A tryptophan on a helix of the target, a DUF6794 domain-containing protein from Bacteroidota, sits among leucines and phenylalanines in a site edged by charged residues. The binder is a 126-residue nanobody (VHH).

Target sequence: MPSYFLSTALCLLLSFGAFTQTSAPTTPTQIEAAYAWRVKQEMLYGVYIPRDLGEAFVQLTRLSEASGREQFLRLSEQQAVTIPFFGLGRWISLNWGFYEGSRLTVYLNELGLHHPDDMTRFVLVMYHRYLNKKPLNPQPVIAGFSEMRRTAETEQKLRGQILHEEIRKREVPKAAGGE

Starting nanobody: QVQLVESGGGLVQAGGSLRLSCAVSGRTSSAIAFGWFRQAPGKEREFVATIYAGTGKTLYADSVKGRFTISRDTAKNMVFLQMNSLKIEDTALYYCAVQTKPSFAPYSDESTYAYWGQGTQVTVSS

Computed backbone of the complex, before any changes:
Amino acid sequence: MPSYFLSTALCLLLSFGAFTQTSAPTTPTQIEAAYAWRVKQEMLYGVYIPRDLGEAFVQLTRLSEASGREQFLRLSEQQAVTIPFFGLGRWISLNWGFYEGSRLTVYLNELGLHHPDDMTRFVLVMYHRYLNKKPLNPQPVIAGFSEMRRTAETEQKLRGQILHEEIRKREVPKAAGGE
Amino acid sequence: QVQLVESGGGLVQAGGSLRLSCAVSGRTSSAIAFGWFRQAPGKEREFVATIYAGTGKTLYADSVKGRFTISRDTAKNMVFLQMNSLKIEDTALYYCAVQTKPSFAPYSDESTYAYWGQGTQVTVSS
């Protein structure tokens, strides 16, 4: 009665390649599908994506150095959106998907923020208030960014109208995000 | 701890190309970004390029944009700097470095990088 259990070790290499696109989306349909997928993800490229400001503050505090936070909280609010913009701000905008979309950008869109630079400045000033134990009071900040963009767009239109009567070709935006 | 070892430096004629490699070992999962810096004789060390470990997004110094490309092979724990259209001014000791935490200082500030390689020499001749 031959009953030997021969387990043949199957060479099982299930490559769980993260299901990422092999190339950047280029058609409108591919771009929309990529966006729809991105805004549902808790993780993008190994980075946790906050749902809201509260989670964003937890993540920024976990990820940053205490000495850097102490220097940051001593800044004025104007300095808080300018000095770290190309440091922590750049990390935020690139890793939390402010250009391509993420669940955090859906949250920020619902607050009235649509430009990636305004989103970045908003998170920085809210985090500064948080570390300083101040009320967040987000709506005046959002309204201020919207007014700065409206003013810059109006100034651009007026300059375009003046140049229309002369030889001109100027579409250089002067939005606050451009700074 | 993260250890970094550069290689691929050498002598190259102006207009030529060279590819630098950086072997990364140790606690590589702690890395959030990798950078290349360079130091010419008698000058301060300066930023060249950075790549974020998660997203793969890249940032460049203005002096090298369009000529240099930073890239990664995550499976091999390698970081690369492809240098094209080399100029005499690109002559320097090139360093690989790693960030392990986001910083409030700009990404181009060398103080934001916790661990450094020993450097590899690039010499561009006319």

All structures and effects described here come from structure prediction, not measurement, and real binding may differ. Numbering is sequential along each chain rather than by an antibody scheme.

In the starting design, CDR2 lies against target Y45, R90, W91, L94 and N95, and its K57 forms a salt bridge with target E100. In CDR3, K101 pairs with target E65, P102 rests on target L63 and W91, and F104 fills a pocket that includes target F72, L88 and Y127. Each trial modifies the baseline, meaning the best design so far.

## Trial 1: G54A/S103P

G54A/S103P is expected to give a weaker binder and is not kept. In CDR2, A54 only grazes target Y45, V47 and N95. In CDR3, P103 retains serine's backbone hydrogen bond with target L88 and adds packing on target G87. However, binder L59, F104 and Y107 lose packing on target L94, P84 and R90, respectively, which may outweigh the gain.

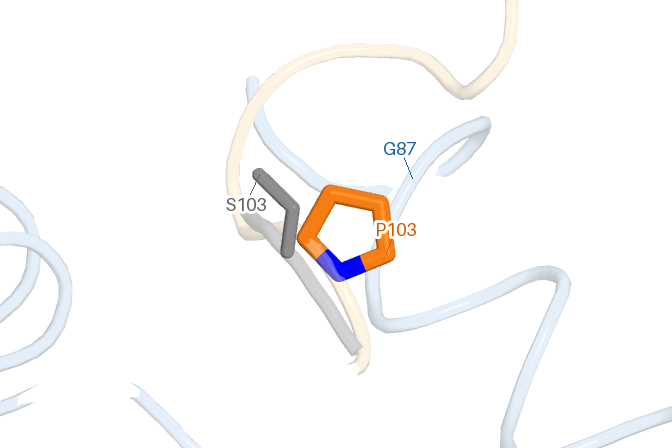
S103P beside target G87, with the old side chain in gray, the new one in orange and the target in blue. In every panel, a dashed line is a polar contact in that particular model; some don't hold up in repeat predictions, and the text doesn't count them.

## Trial 2: T55L/K57Y

The CDR2 pair T55L/K57Y is expected to hurt greatly, and the baseline stands. T55 packs against target Y45 and N95 in the baseline, while K57 touches target L94 and pairs with target E100. The variant cannot be placed reliably. Tyrosine cannot form that salt bridge, a plausible cause, although the two substitutions are not separated.

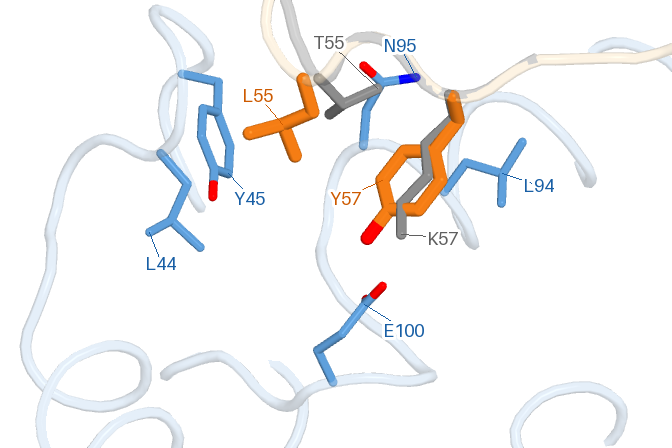
T55L/K57Y laid onto the baseline pose, with target L44, Y45, L94, N95 and E100.

## Trial 3: T55I/S103P

T55I/S103P is expected to give a stronger binder and becomes the baseline. I55 keeps threonine's contacts with target Y45 and N95 and also reaches target L94. P103 preserves the backbone bond to target L88, while binder K57 and F104 lose packing on target L94 and P84, respectively. Since S103P also appears in the unfavorable first trial, the likelier contributor is isoleucine, which is branched like threonine but better suited to nonpolar neighbors.

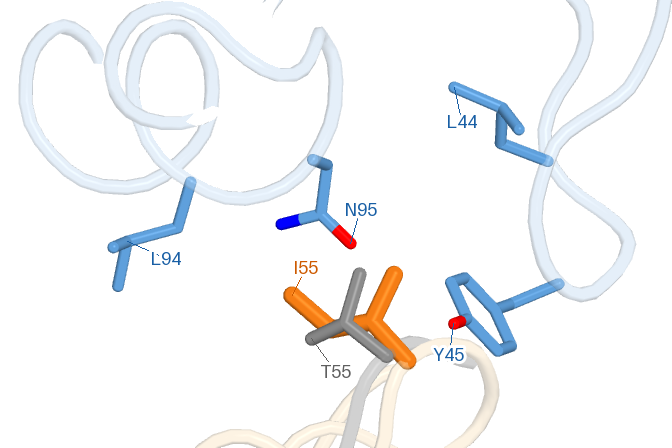
T55I with target L44, Y45, L94 and N95.

## Trial 4: Y52I/L59W

With Y52I/L59W, the nanobody is expected to be a much weaker binder, so both are dropped. In the baseline CDR2, Y52 lies against target W91 and L94, and L59 against target R90 and L94. No dependable pose emerges for the variant. Isoleucine may fail to replace the broad aromatic face, or tryptophan may crowd the helix.

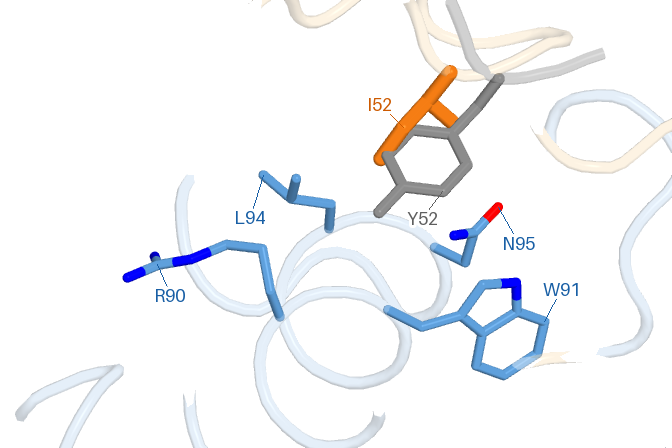
Y52I with target R90, W91, L94 and N95.

## Trial 5: P102L

P102L is expected to help and is carried forward. Where proline touches target L63 and W91, leucine also reaches target L60, S64 and L88, and forms a backbone hydrogen bond with target L63. Unlike proline, leucine has a backbone NH to donate, so the gain could come from the main chain, the wider hydrophobic packing, or both.

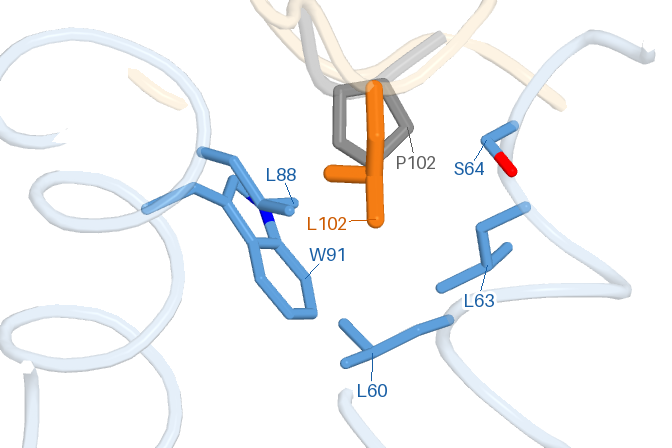
P102L among target L60, L63, S64, L88 and W91.

## Trial 6: I55P/L59G/L102W/F104D

I55P/L59G/L102W/F104D is expected to hurt severely and is discarded. The variant has no reliable placement. In the baseline, I55 touches target Y45 and N95, L59 grazes target R90, L102 sits among target leucines, and F104 contacts target F72 and L88. A charge at 104 and a bulky ring at 102 seem poor fits for these nonpolar spaces, but proline and glycine could also disturb CDR2.

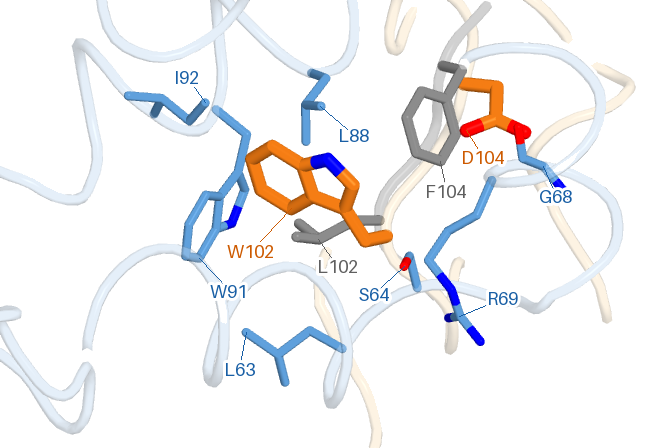
L102W/F104D superposed on the baseline pose, with target L63, S64, G68, R69, L88, W91 and I92.

## Trial 7: S29D/I32M/P103S/F104M

A stronger binder is expected from S29D/I32M/P103S/F104M, and all four enter the baseline. In CDR1, position 29 has no persistent contact before or after, while M32 packs against target L63 where isoleucine only brushed target W91. S103 retains the backbone bond to target L88. M104 stays on target F72 but trades phenylalanine's other contacts for target Q71 and P84. The flexible methionines may adapt well to these surfaces, though no single substitution can take the credit.

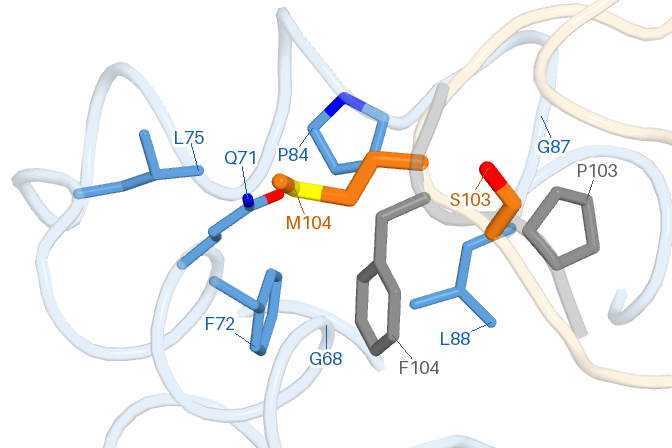
P103S/F104M with target G68, Q71, F72, L75, P84, G87 and L88.

## Trial 8: L102A

L102A is expected to make little difference, and leucine stays. Alanine gives up target L60, L88 and W91 and touches target S64, but keeps both the packing and the backbone hydrogen bond with target L63. This suggests that the advantage over proline owes more to the main chain than to side-chain size, although new contacts elsewhere, such as binder M104 with target I83, may compensate.

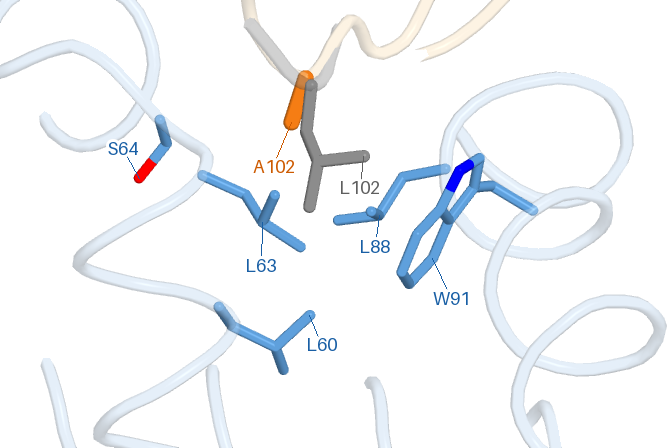
L102A among target L60, L63, S64, L88 and W91.

## Trial 9: M104L

With M104L, predicted binding is essentially unchanged, and the baseline keeps methionine. Leucine contacts the same target residues, Q71, F72 and P84. The pocket appears to accept either of these similarly sized hydrophobic side chains.

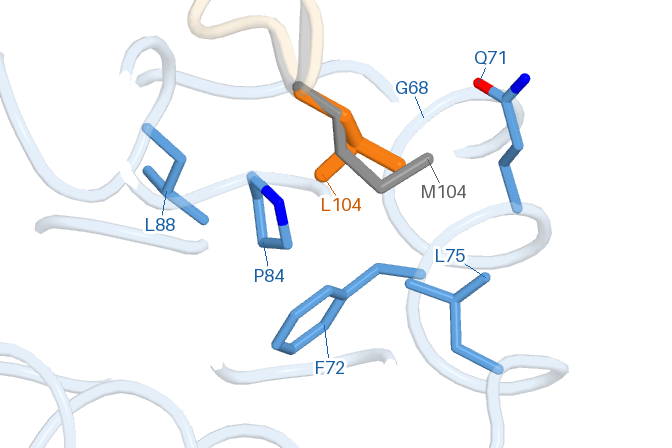
M104L with target G68, Q71, F72, L75, P84 and L88.

## Trial 10: K101T/S103K

K101T/S103K is expected to be neutral and is not adopted. T101 keeps lysine's contact with target E65 but loses target S64. K103 forms a salt bridge with target E65 and maintains the backbone bond to target L88. The positive charge in effect moves along CDR3 while staying near the same glutamate, which may explain the even result.

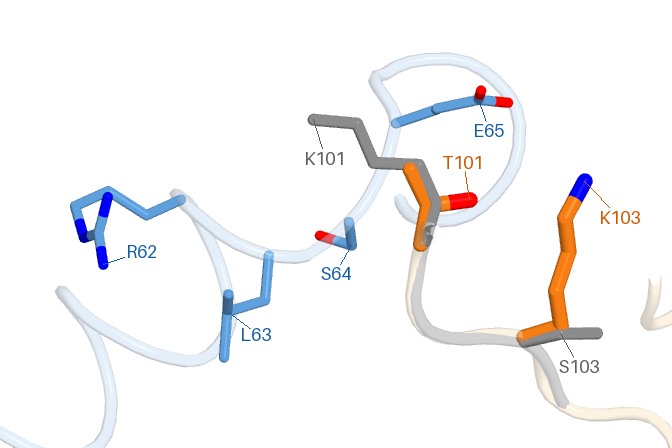
K101T/S103K beside target R62, L63, S64 and E65.

## Trial 11: Y52F/G54V/I55S/S108D

The Y52F/G54V/I55S/S108D variant is expected to be a far weaker binder and is set aside. F52 holds target W91 but loses target L94. S55 exchanges packing on target Y45 and L94 for a hydrogen bond to target N95, V54 presses on target G46 and V47, and position 108 still makes no stable contact. Altered hydrophobic packing around target L94 and added bulk at binder position 54 are both possible causes.

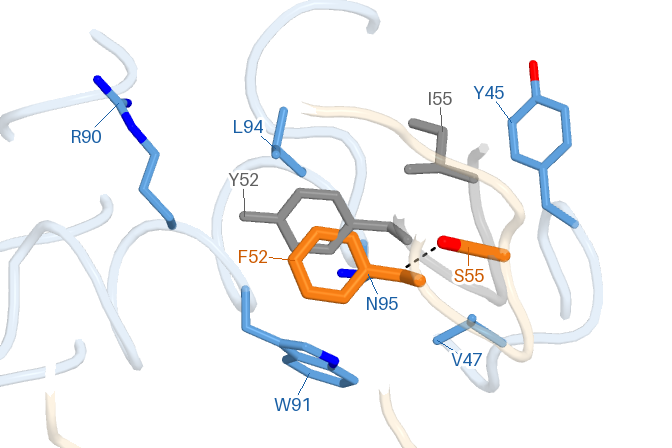
Y52F/I55S with target Y45, V47, R90, W91, L94 and N95.

## Trial 12: L102Y

L102Y is expected to hurt greatly, so leucine remains. Its contacts with target L60, L63, L88 and W91 give way to a complex too uncertain to interpret. Because alanine is tolerated here, the likely problem is that tyrosine's large ring and polar hydroxyl do not fit this hydrophobic recess.

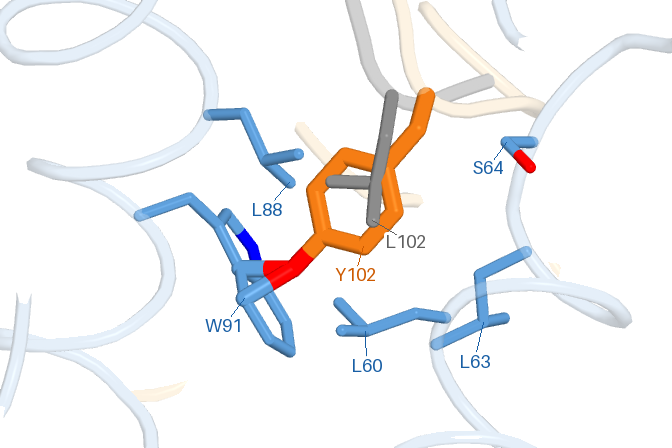
L102Y among target L60, L63, S64, L88 and W91.

## Trial 13: M104F/Y107F

A weaker binder is expected from M104F/Y107F, leaving the baseline unchanged. F104 keeps target F72 and swaps target Q71 and P84 for G68, R69, L88 and Y127. F107 keeps target G87 and adds target W91, while binder K101 and P106 lose target S64 and F86, respectively. Both new rings pack widely, so the contacts do not readily explain the decline.

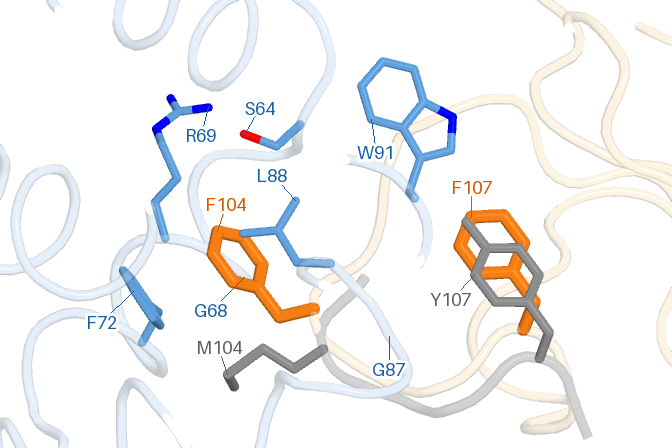
M104F/Y107F with target S64, G68, R69, F72, G87, L88 and W91.

## Trial 14: K101E/S103P

K101E/S103P is expected to weaken binding sharply and is not kept. In the baseline, K101 lies against target S64 and E65, and S103 bonds to the backbone of target L88. The variant's pose is uncertain. Since proline at 103 is compatible with earlier baselines, repulsion between the new glutamate and target E65 is the more plausible cause.

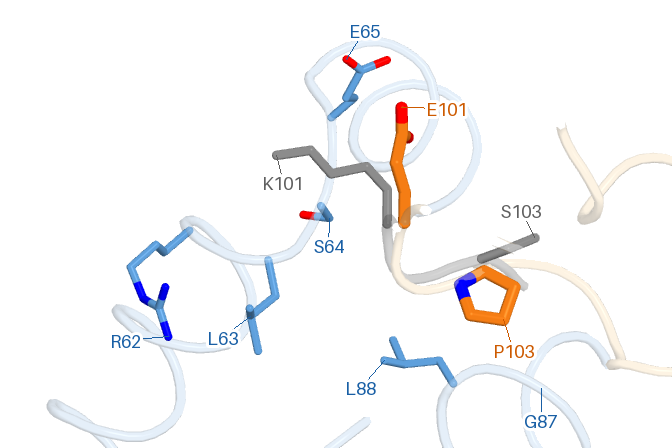
K101E/S103P with target R62, L63, S64, E65, G87 and L88.

## Trial 15: L102H/P106T

L102H/P106T is expected to give a much weaker binder and is dropped. Baseline L102 occupies the recess by target L63 and W91, and P106 rests on target F86, but the variant cannot be positioned with confidence. A polar ring at 102 may fit poorly, consistent with L102Y, though losing proline could also reshape CDR3.

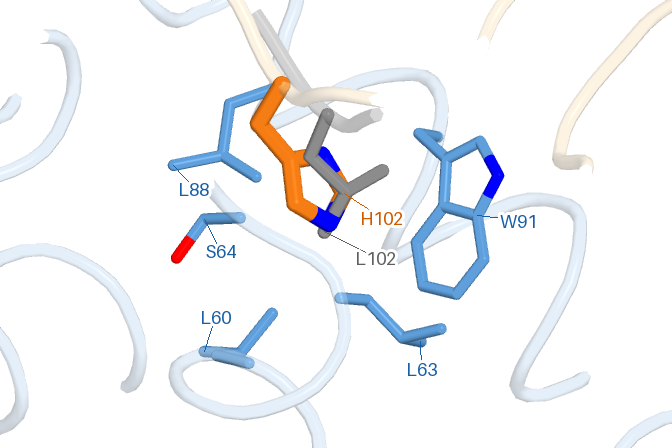
L102H among target L60, L63, S64, L88 and W91.

## Trial 16: P106D/Y107L

P106D/Y107L is expected to help, and both substitutions are kept. D106 gives up proline's packing on target F86 and only skims target I83, P84 and G87. L107 covers both target F86 and G87, whereas tyrosine packed only on the latter. Elsewhere, binder L59 gains target R90, binder L102 and M104 gain target S64, and binder S103 loses its backbone bond to target L88. The benefit may come from CDR3 settling differently, and cannot be assigned to either substitution alone.

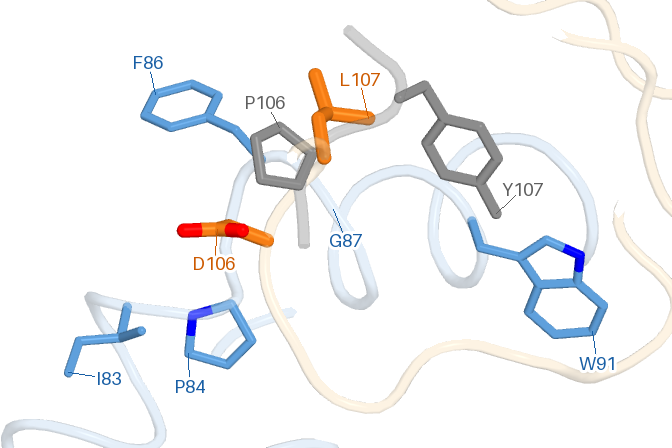
P106D/Y107L with target I83, P84, F86, G87 and W91.

## The final design

The design from trial 16 is the best overall. It carries S29D/I32M/T55I/P102L/F104M/P106D/Y107L, has a confidently predicted interface, and is expected to be a much stronger binder than the starting nanobody.

Final sequence: QVQLVESGGGLVQAGGSLRLSCAVSGRTDSAMAFGWFRQAPGKEREFVATIYAGIGKTLYADSVKGRFTISRDTAKNMVFLQMNSLKIEDTALYYCAVQTKLSMADLSDESTYAYWGQGTQVTVSS

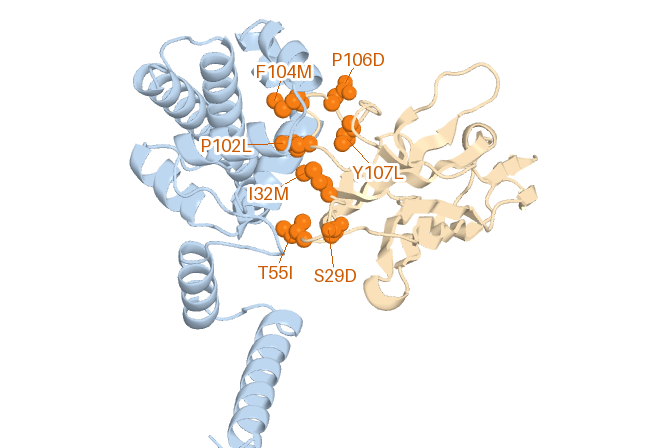
The final complex, with the target in pale blue, the binder in pale orange and side chains that differ from the start as orange spheres.

## What the target wants from a binder

The predictions favor a CDR3 that combines moderately sized hydrophobic side chains with backbone hydrogen bonds. Position 102 suits leucine or alanine, each bonding to the backbone of target L63. Position 104 suits methionine or leucine against target F72. A backbone bond to target L88 recurs, made by binder position 103 in earlier designs and by A105 in the final one. Binder L107, introduced with D106, covers target F86 and G87, and a lysine at 101 or 103 sits comfortably near target E65.

In CDR2, the favored arrangement has aromatic Y52 on target W91 and L94, nonpolar I55 on target Y45, K57 paired with target E100, and L59 along target R90 and L94. M32 in CDR1 adds packing on target L63 and W91.

The predictions most clearly disfavor tyrosine at binder position 102, and probably other aromatic rings there. On the less direct evidence of combined substitutions, they also argue against acidic residues at 101 or 104, replacing G54, and giving up the tyrosine at 52 or the lysine at 57.